The starting design was an 80-residue minibinder that laid two helices against a phage head-tail adaptor from Desulfitobacterium. Everything said here about structure and binding was predicted by computation, and none of it was measured in an assay.

Target sequence: MNAGDLRKRITLQVLSDKTTNENGFPLPEDERYQDHVTIWAAVYPLKGSEFWTAKTTYNKNVVKFICRYIPGVNADMQIKYNNRIFDIIGVIDVDERHKWLQIMGEEVV

Starting design: DEEEEEEEEEERERYFRIADQLSDQATDLANELKKNGKISESQYNRALFKINAYFSQGDDSGIEELEEFLEELEEEAKKQ

The predicted pose of the binder on its target:
């Protein structure tokens, strides 16, 4: 992995403990995410997912994010990048050395 | 000005090269401390988080924090 490719900023978001707004009304699930940390990443769009959706009217973009390792990244989190939101569908610790992380994100549109 | 932009890009590449090397060293040491039982899993995860946070500052202040944290980990490694 090459640190020189880490040219983009991404924000990892976690699901908040808050389930209601300040008025006591329930928060929609997509409003319950809060920013956790903003880090450097390489961003690589993938094109293969378009072939799986022949029966649907909507195709989602899949993106591979590569960044320095950060503990606790899991499928309950999201990535915000350029005002686009991605569900985390896969996380790989490269070589299991806790140095590099590959995160597979599926865009929420 | 294209030459100015190239110089800024080269400085950013210098930063990431140095910060990446320091992050690798700190991570290797944190991994050894965890493996040898000298730090708990909670301490280990906080150490890994700090390394990324300092790396993510993106400037010489981040490099200084990484150098300082590496020294802290080295001190922990010298303890019983």
């Amino acid at each position: 992995m090459n640190a020189g490719d880490l040219r983009k900023r991404i924000t990892l978001q976690v699901l908040s403990d808050k389930t209601t707004n300040e008025n006591g009304f329930p928060l929609p699930e997509d409003e319950r995410y809060q920013d956790h940390v903003t880090i450097w990443a390489a961003v690589y769009p993938l094109k293969g997912s378009e072939f799986w959706t022949a029966k649907t009217t909507y195709n989602k973009n899949v993106v591979k994010f590569i960044c320095r390792y950060i503990p606790g990244v899991n499928a309950d989190m999201q990535i915000k990048y350029n005002n686009r939101i991605f569900d985390i569908i896969g996380v790989i610790d490269v070589d299991e050395r806790h140095k590099w992380l590959q995160i597979m994100g599926e865009e929420v549109v | 000005d294209e030459e100015e932009e190239e110089e800024e890009e080269e400085e950013r590449e210098r930063y990431f090269r140095i910060a990446d090397q320091l992050s690798d060293q700190a991570t290797d040491l944190a991994n050894e401390l965890k493996k040898n039982g000298k730090i708990s899993e909670s301490q280990y995860n906080r150490a890994l988080f700090k390394i990324n946070a300092y790396f993510s500052q993106g400037d010489d202040s981040g490099i200084e924090e990484l150098e300082e944290f590496l020294e802290e980990l080295e001190e922990e490694a010298k303890k019983q």

The binder's first helix was largely electrostatic in its approach: E9 and E13 formed salt bridges with target R7, D20 and D24 with target R68, and D28 with target R97 and K99. Its F16 rested against target A3 and W40. On the second helix, L48 and F49 covered the target's Y69–P71 loop, N52 hydrogen-bonded to the target backbone, and F55 lay against target L6, W40 and R68. Each variant was made from, and compared with, the best design so far, called the reference. All substitutions were in the binder.

With F49S, predicted binding to the target got worse. The phenylalanine had covered target I70 and P71, and the serine variant could not be placed reliably. A small polar side chain probably left that nonpolar patch uncovered.

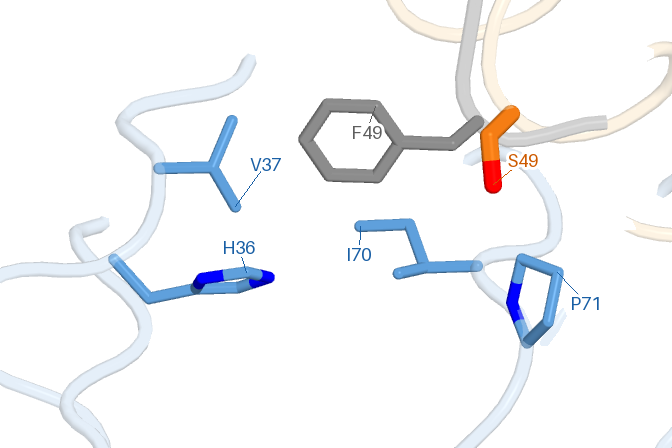
F49S near target H36, V37, I70 and P71, with the old side chain in gray, the new in orange and target residues in blue. Each close-up shows one of several predicted models, with close polar atoms joined by dashes; a bond that most other predictions lack is treated as absent in the text.

The variant combining D24V, D28E, N45D and L48V was predicted to lose affinity, and its binding position was uncertain. It removed the charge that paired with target R68 and shortened the leucine lying against target Y69, P71 and H98. Either could have mattered, but the four changes could not be separated.

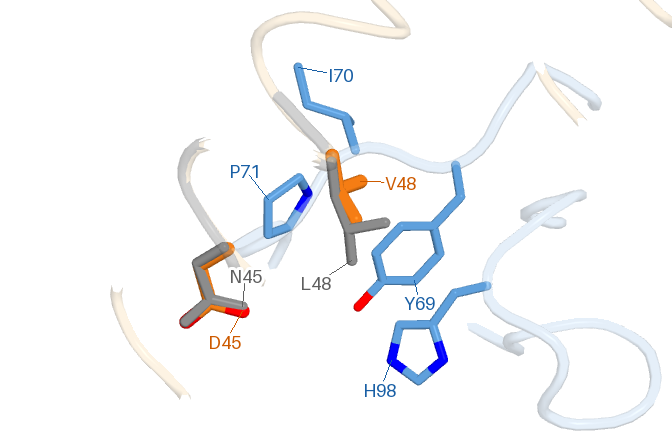
L48V and N45D, overlaid on the earlier design's pose, with target Y69, I70, P71 and H98.

The F55E variant was modelled to associate far less readily than the reference, with no dependable arrangement on the target. Glutamate might have seemed a good partner for target R68, but the ring it replaced also touched target L6 and W40. That pocket apparently called for nonpolar bulk.

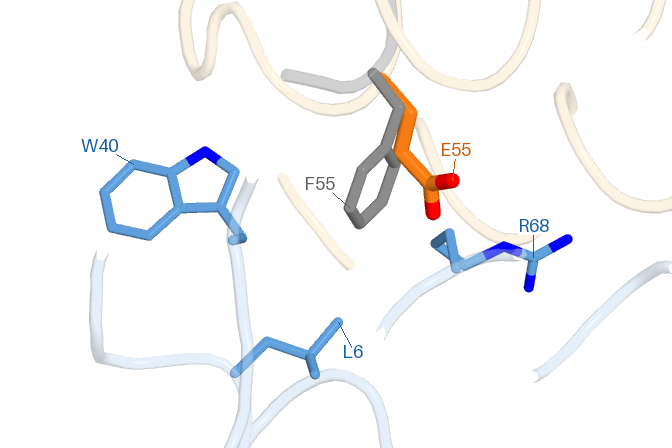
F55E, overlaid on the earlier design's pose, with target L6, W40 and R68.

For D24P, the prediction was a large loss in affinity. The aspartate had paired with target R68 and leaned against target K99, whereas the variant found no convincing fit. Proline removes the charge and also tends to disrupt a helix, so both effects may have contributed.

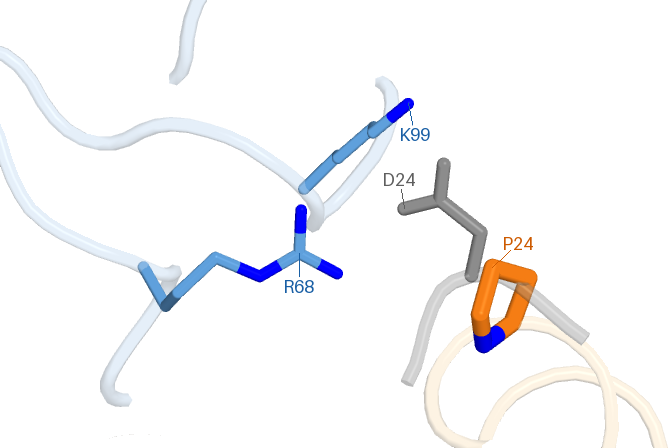
D24P with target R68 and K99.

With D20S and F49Y together, predicted binding got much better, and this variant became the reference. Y49 kept the contact with target I70 and P71, and its hydroxyl added a hydrogen bond to the P71 backbone. S20 gave up the salt bridge and only grazed target R68 and W100. Meanwhile binder F16 reached target L6, and binder F55 lost touch with target W40. The tyrosine offered a plausible explanation, but neither substitution was tested alone.

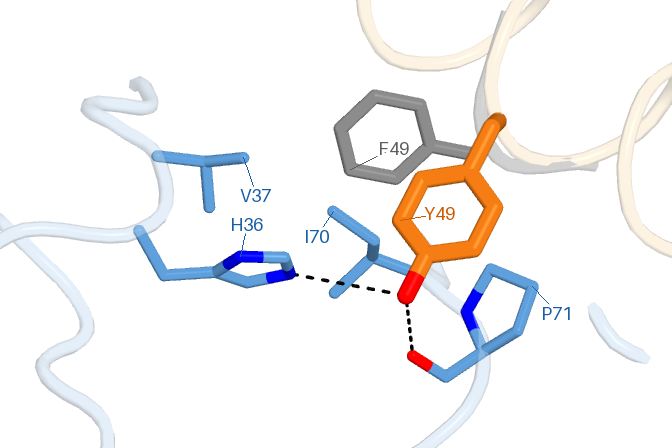
F49Y with target H36, V37, I70 and P71.

The S56N variant was predicted to gain affinity and was carried forward. Serine had bonded through its own backbone to target R9 and W40. Asparagine kept the W40 link, lay against target I39 and W40, and added a hydrogen bond to the W40 backbone. Its longer amide side chain seemed well suited to reaching this target strand.

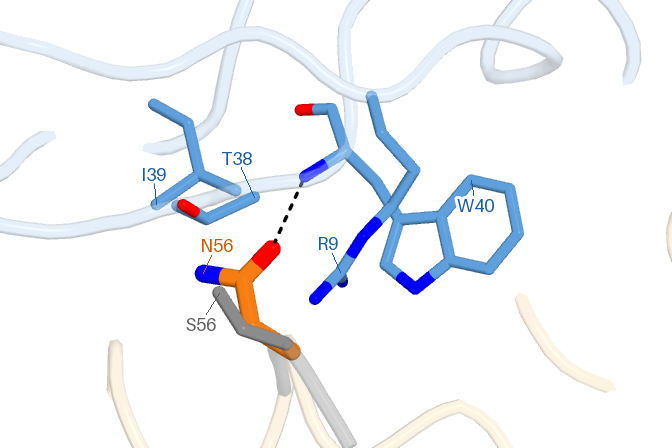
S56N with target R9, T38, I39 and W40.

A variant carrying E9Q, D24V, D28V and N56S was modelled to associate far less readily, and its placement was unreliable. It undid the previous gain and removed the acids paired with target R68 and K99, along with one that brushed target R7. Several losses probably added up.

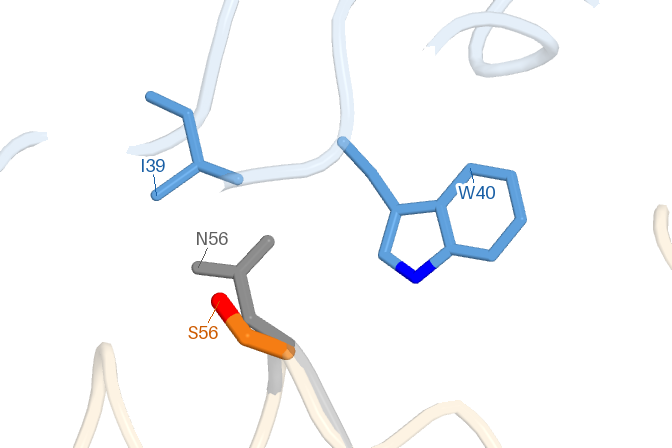
N56S, overlaid on the earlier design's pose, with target I39 and W40.

For E9D with N45W, the computed result was essentially no change in affinity, so the reference stayed. D9 turned a marginal contact with target R7 into a salt bridge, and W45 spread over target P71 and H98, where asparagine had only skimmed P71. The added contacts brought no evident benefit.

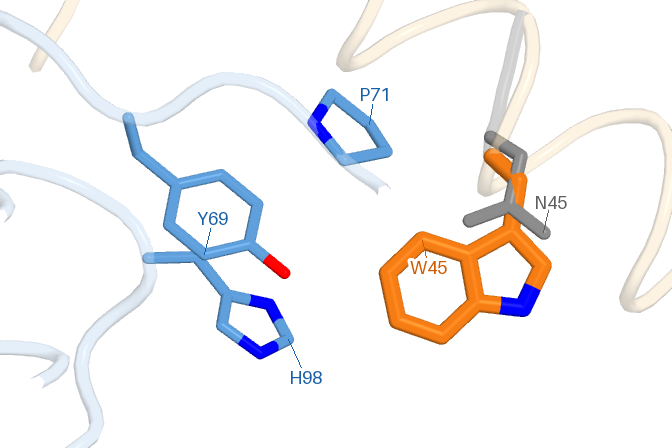
N45W with target Y69, P71 and H98.

With N45D alone, predicted binding stayed about where it was. Both side chains made only glancing contact with target P71, which suggested a tolerant position at the rim.

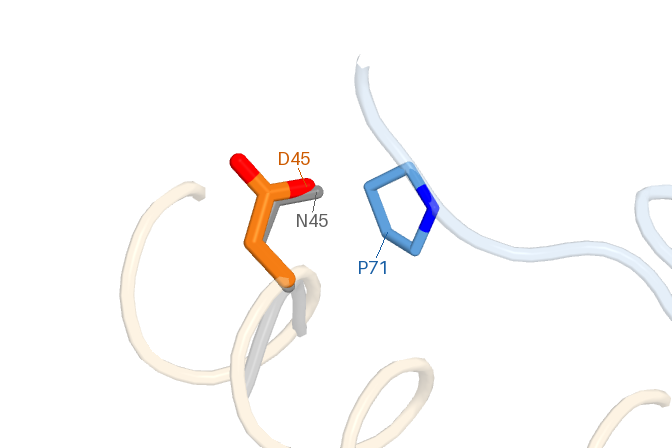
N45D with target P71.

The D59N variant was expected to keep roughly the affinity of the reference. This binder loop position had no persistent contact with the target as either residue, so its charge probably mattered little.

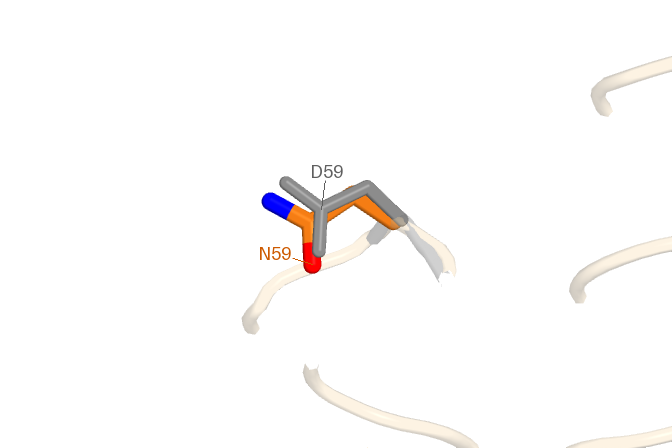
D59N, with no target residue close enough to be drawn.

The variant pairing R12E with E13T was modelled to associate less readily. Binder R12 had sat near the like charge of target R7, and E12 replaced that with a salt bridge. T13 hydrogen-bonded to target R7, whereas E13 had rested on target G4. These looked like favorable exchanges, and the contacts did not explain the loss.

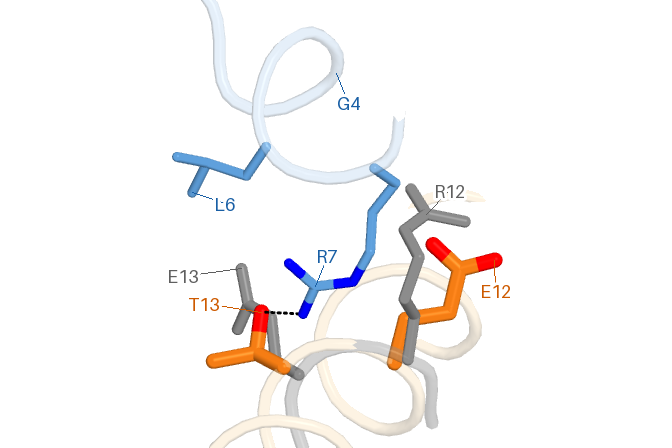
E13T and R12E with target G4, L6 and R7.

For R12S, F16I, N31D and L48D together, the prediction was a large loss in affinity, with no trustworthy structure of the complex. The changes removed the ring touching target A3, L6 and W40, altered the amide bonded to the target R97 backbone, and put a charge where leucine had covered target Y69 and P71. Lost nonpolar contact was a likely cause, though no single change could be blamed.

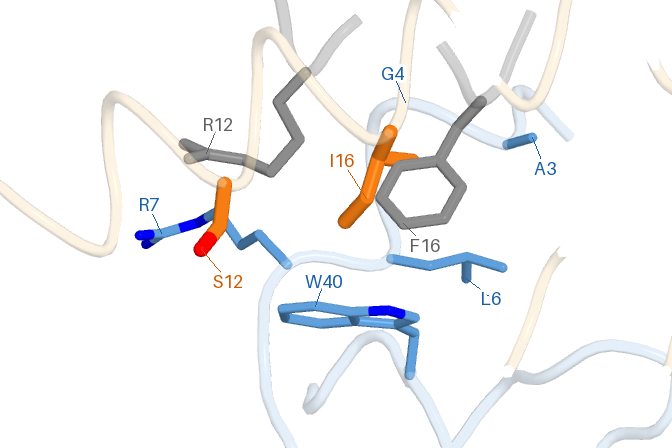
F16I and R12S with target A3, G4, L6, R7 and W40.

With D24Q and Y49W, predicted binding got much worse, and the variant's position was uncertain. Glutamine could not form the salt bridge with target R68, while tryptophan was bulkier than tyrosine and lacked the hydroxyl that had reached the target P71 backbone. Either change might have been responsible.

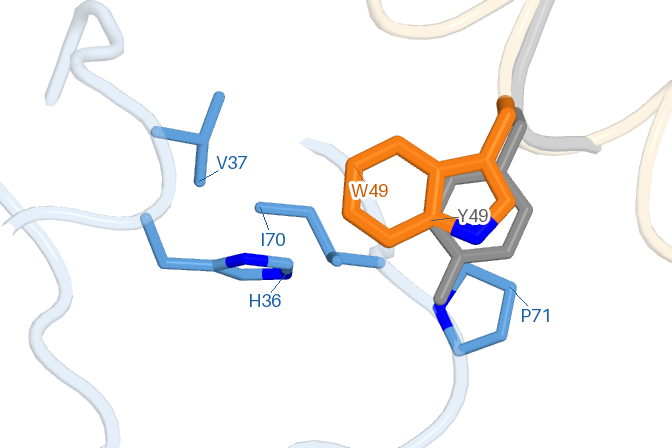
Y49W with target H36, V37, I70 and P71.

The N52I variant was predicted to lose affinity. Isoleucine still touched target I70 and lay against R68, but could not replace asparagine's hydrogen bonds to the backbone of target R68 and Y69. Binder Y49 also lost its contact with target I70. Covering backbone polar groups without giving them a partner is usually costly, and probably was here.

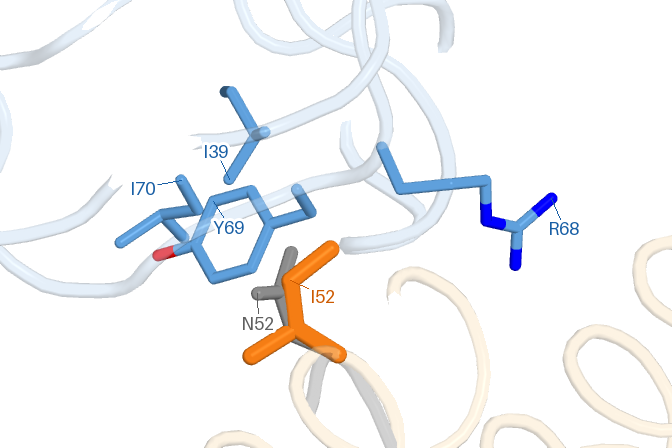
N52I with target I39, R68, Y69 and I70.

The F16Y variant was modelled to associate less readily than the reference. Tyrosine stayed against target A3 and W40 and even hydrogen-bonded to W40, but it no longer reached target L6. A snug nonpolar fit seemed to be worth more here than the new polar bond.

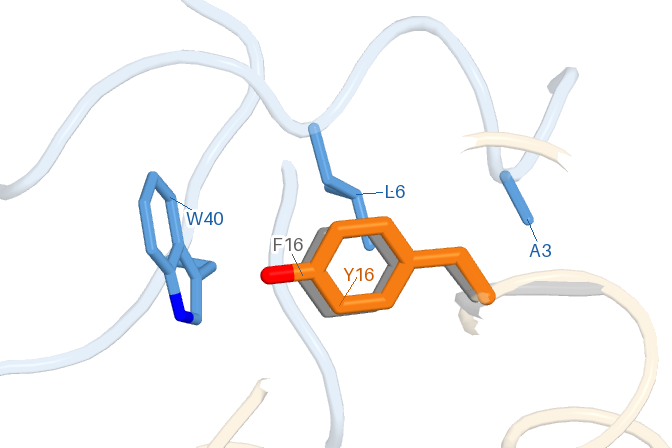
F16Y with target A3, L6 and W40.

For D24E, the computed result was a large loss in affinity. Glutamate kept the charge and the contact with target K99, but hydrogen-bonded to target W100 instead of pairing with R68. Binder S23 and T27 picked up hydrogen bonds to target R68, and binder R12 met target W40, without making up the difference. One extra methylene group apparently spoiled the geometry of the salt bridge.

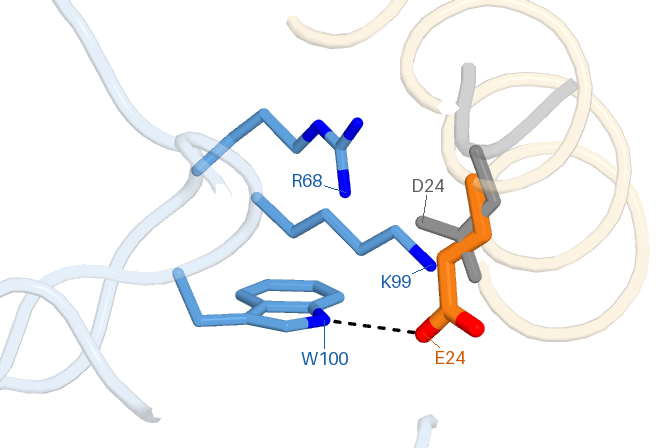
D24E with target R68, K99 and W100.

With E9Y, R17V, D28N and L48W, predicted binding got much worse. Y9 gained a hydrogen bond and closer contact with target R7, V17 remained marginal at target A3, and N28 reduced the salt bridge with target K99 to a hydrogen bond. W48 extended leucine's footprint to target H98, but nearby contacts vanished: binder Y44 to target H98, binder Y49 to target I70, and binder N52 to the target R68 backbone. The large ring may have displaced its neighbors, although it was not tested alone.

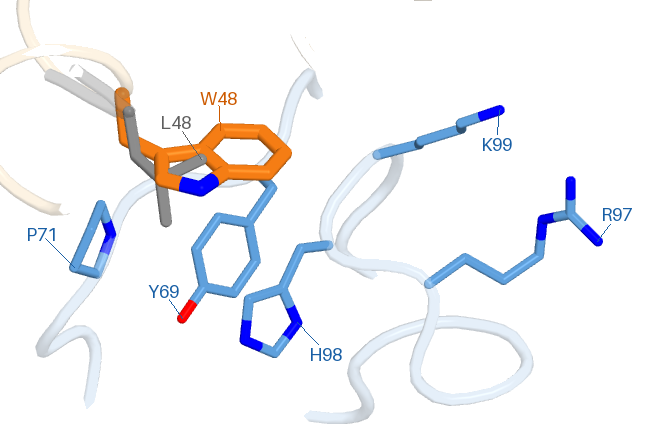
L48W with target Y69, P71, R97, H98 and K99.

The variant combining R12M and D24E was predicted to lose much of its affinity. Methionine removed the like charge beside target R7 but made no lasting contact, and binder E13 left target G4. E24 again touched target K99 without bridging to R68, so relieving the repulsion did not rescue it.

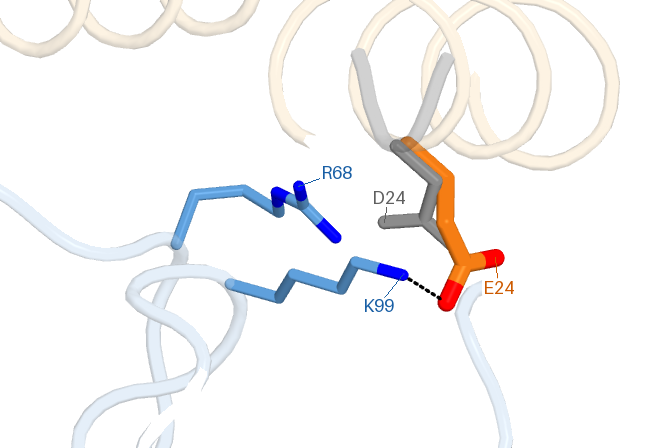
D24E in the double variant, with target R68 and K99.

A variant with F16M, R17Q, Y44R and A53I was modelled to associate more readily and became the reference. M16 preserved contact with target A3, L6 and W40. Q17 lost a faint contact with target A3, R44 gave up tyrosine's hydrogen bond and only skimmed target H98, and I53 just reached target V37.

Elsewhere, binder R12 now hydrogen-bonded to the backbone of target G4 and L6 and lay against W40. Binder E13 left target G4, binder Y49 lost its bond to target P71, and the binder N56 backbone lost its bond to target W40. Flexible methionine may have made room for R12, but the gain belonged to the four substitutions together.

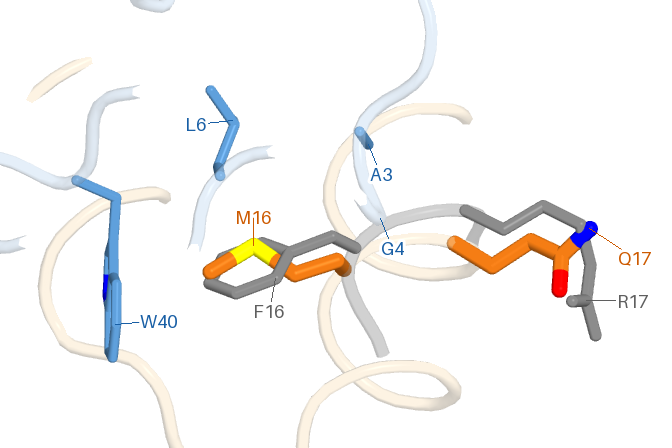
F16M and R17Q with target A3, G4, L6 and W40.

That variant was the best overall, carrying F16M, R17Q, D20S, Y44R, F49Y, A53I and S56N. Its modelled interface was confident, and its predicted binding was far better than that of the starting design.

Final design: DEEEEEEEEEERERYMQIASQLSDQATDLANELKKNGKISESQRNRALYKINIYFNQGDDSGIEELEEFLEELEEEAKKQ

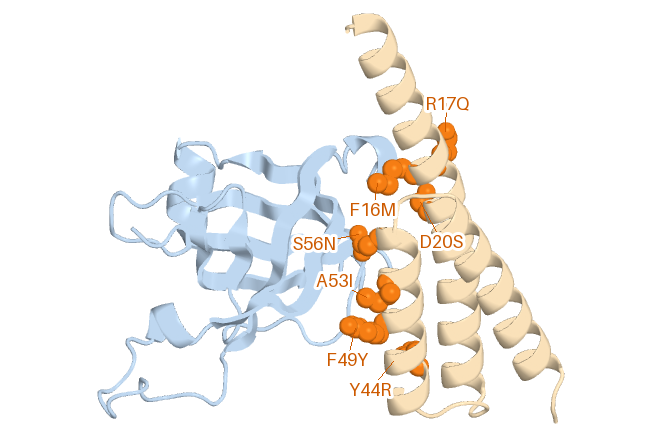
The whole final complex, with the target in pale blue, the binder in pale orange and side chains that differ from the start as orange spheres.

For this target, the predictions favored aspartate at binder position 24, facing target R68; even glutamate fared badly there. They favored phenylalanine or methionine at 16 and phenylalanine at 55 for the surface around target L6 and W40, and an aromatic ring at 49, tyrosine in the best design, over target I70 and P71. Asparagines at 52 and 56 supplied hydrogen bonds to the target backbone. L48, D28 and R12 also seemed worth keeping, though they were changed only in combinations, while positions 45 and 59 tolerated the changes tried.

The predictions argued against proline at 24, serine at 49, an acid at 55, tyrosine at 16 and a nonpolar replacement at 52. Extra contacts alone did not ensure a predicted gain, particularly when they came at the expense of the R68 salt bridge or the backbone hydrogen bonds of N52.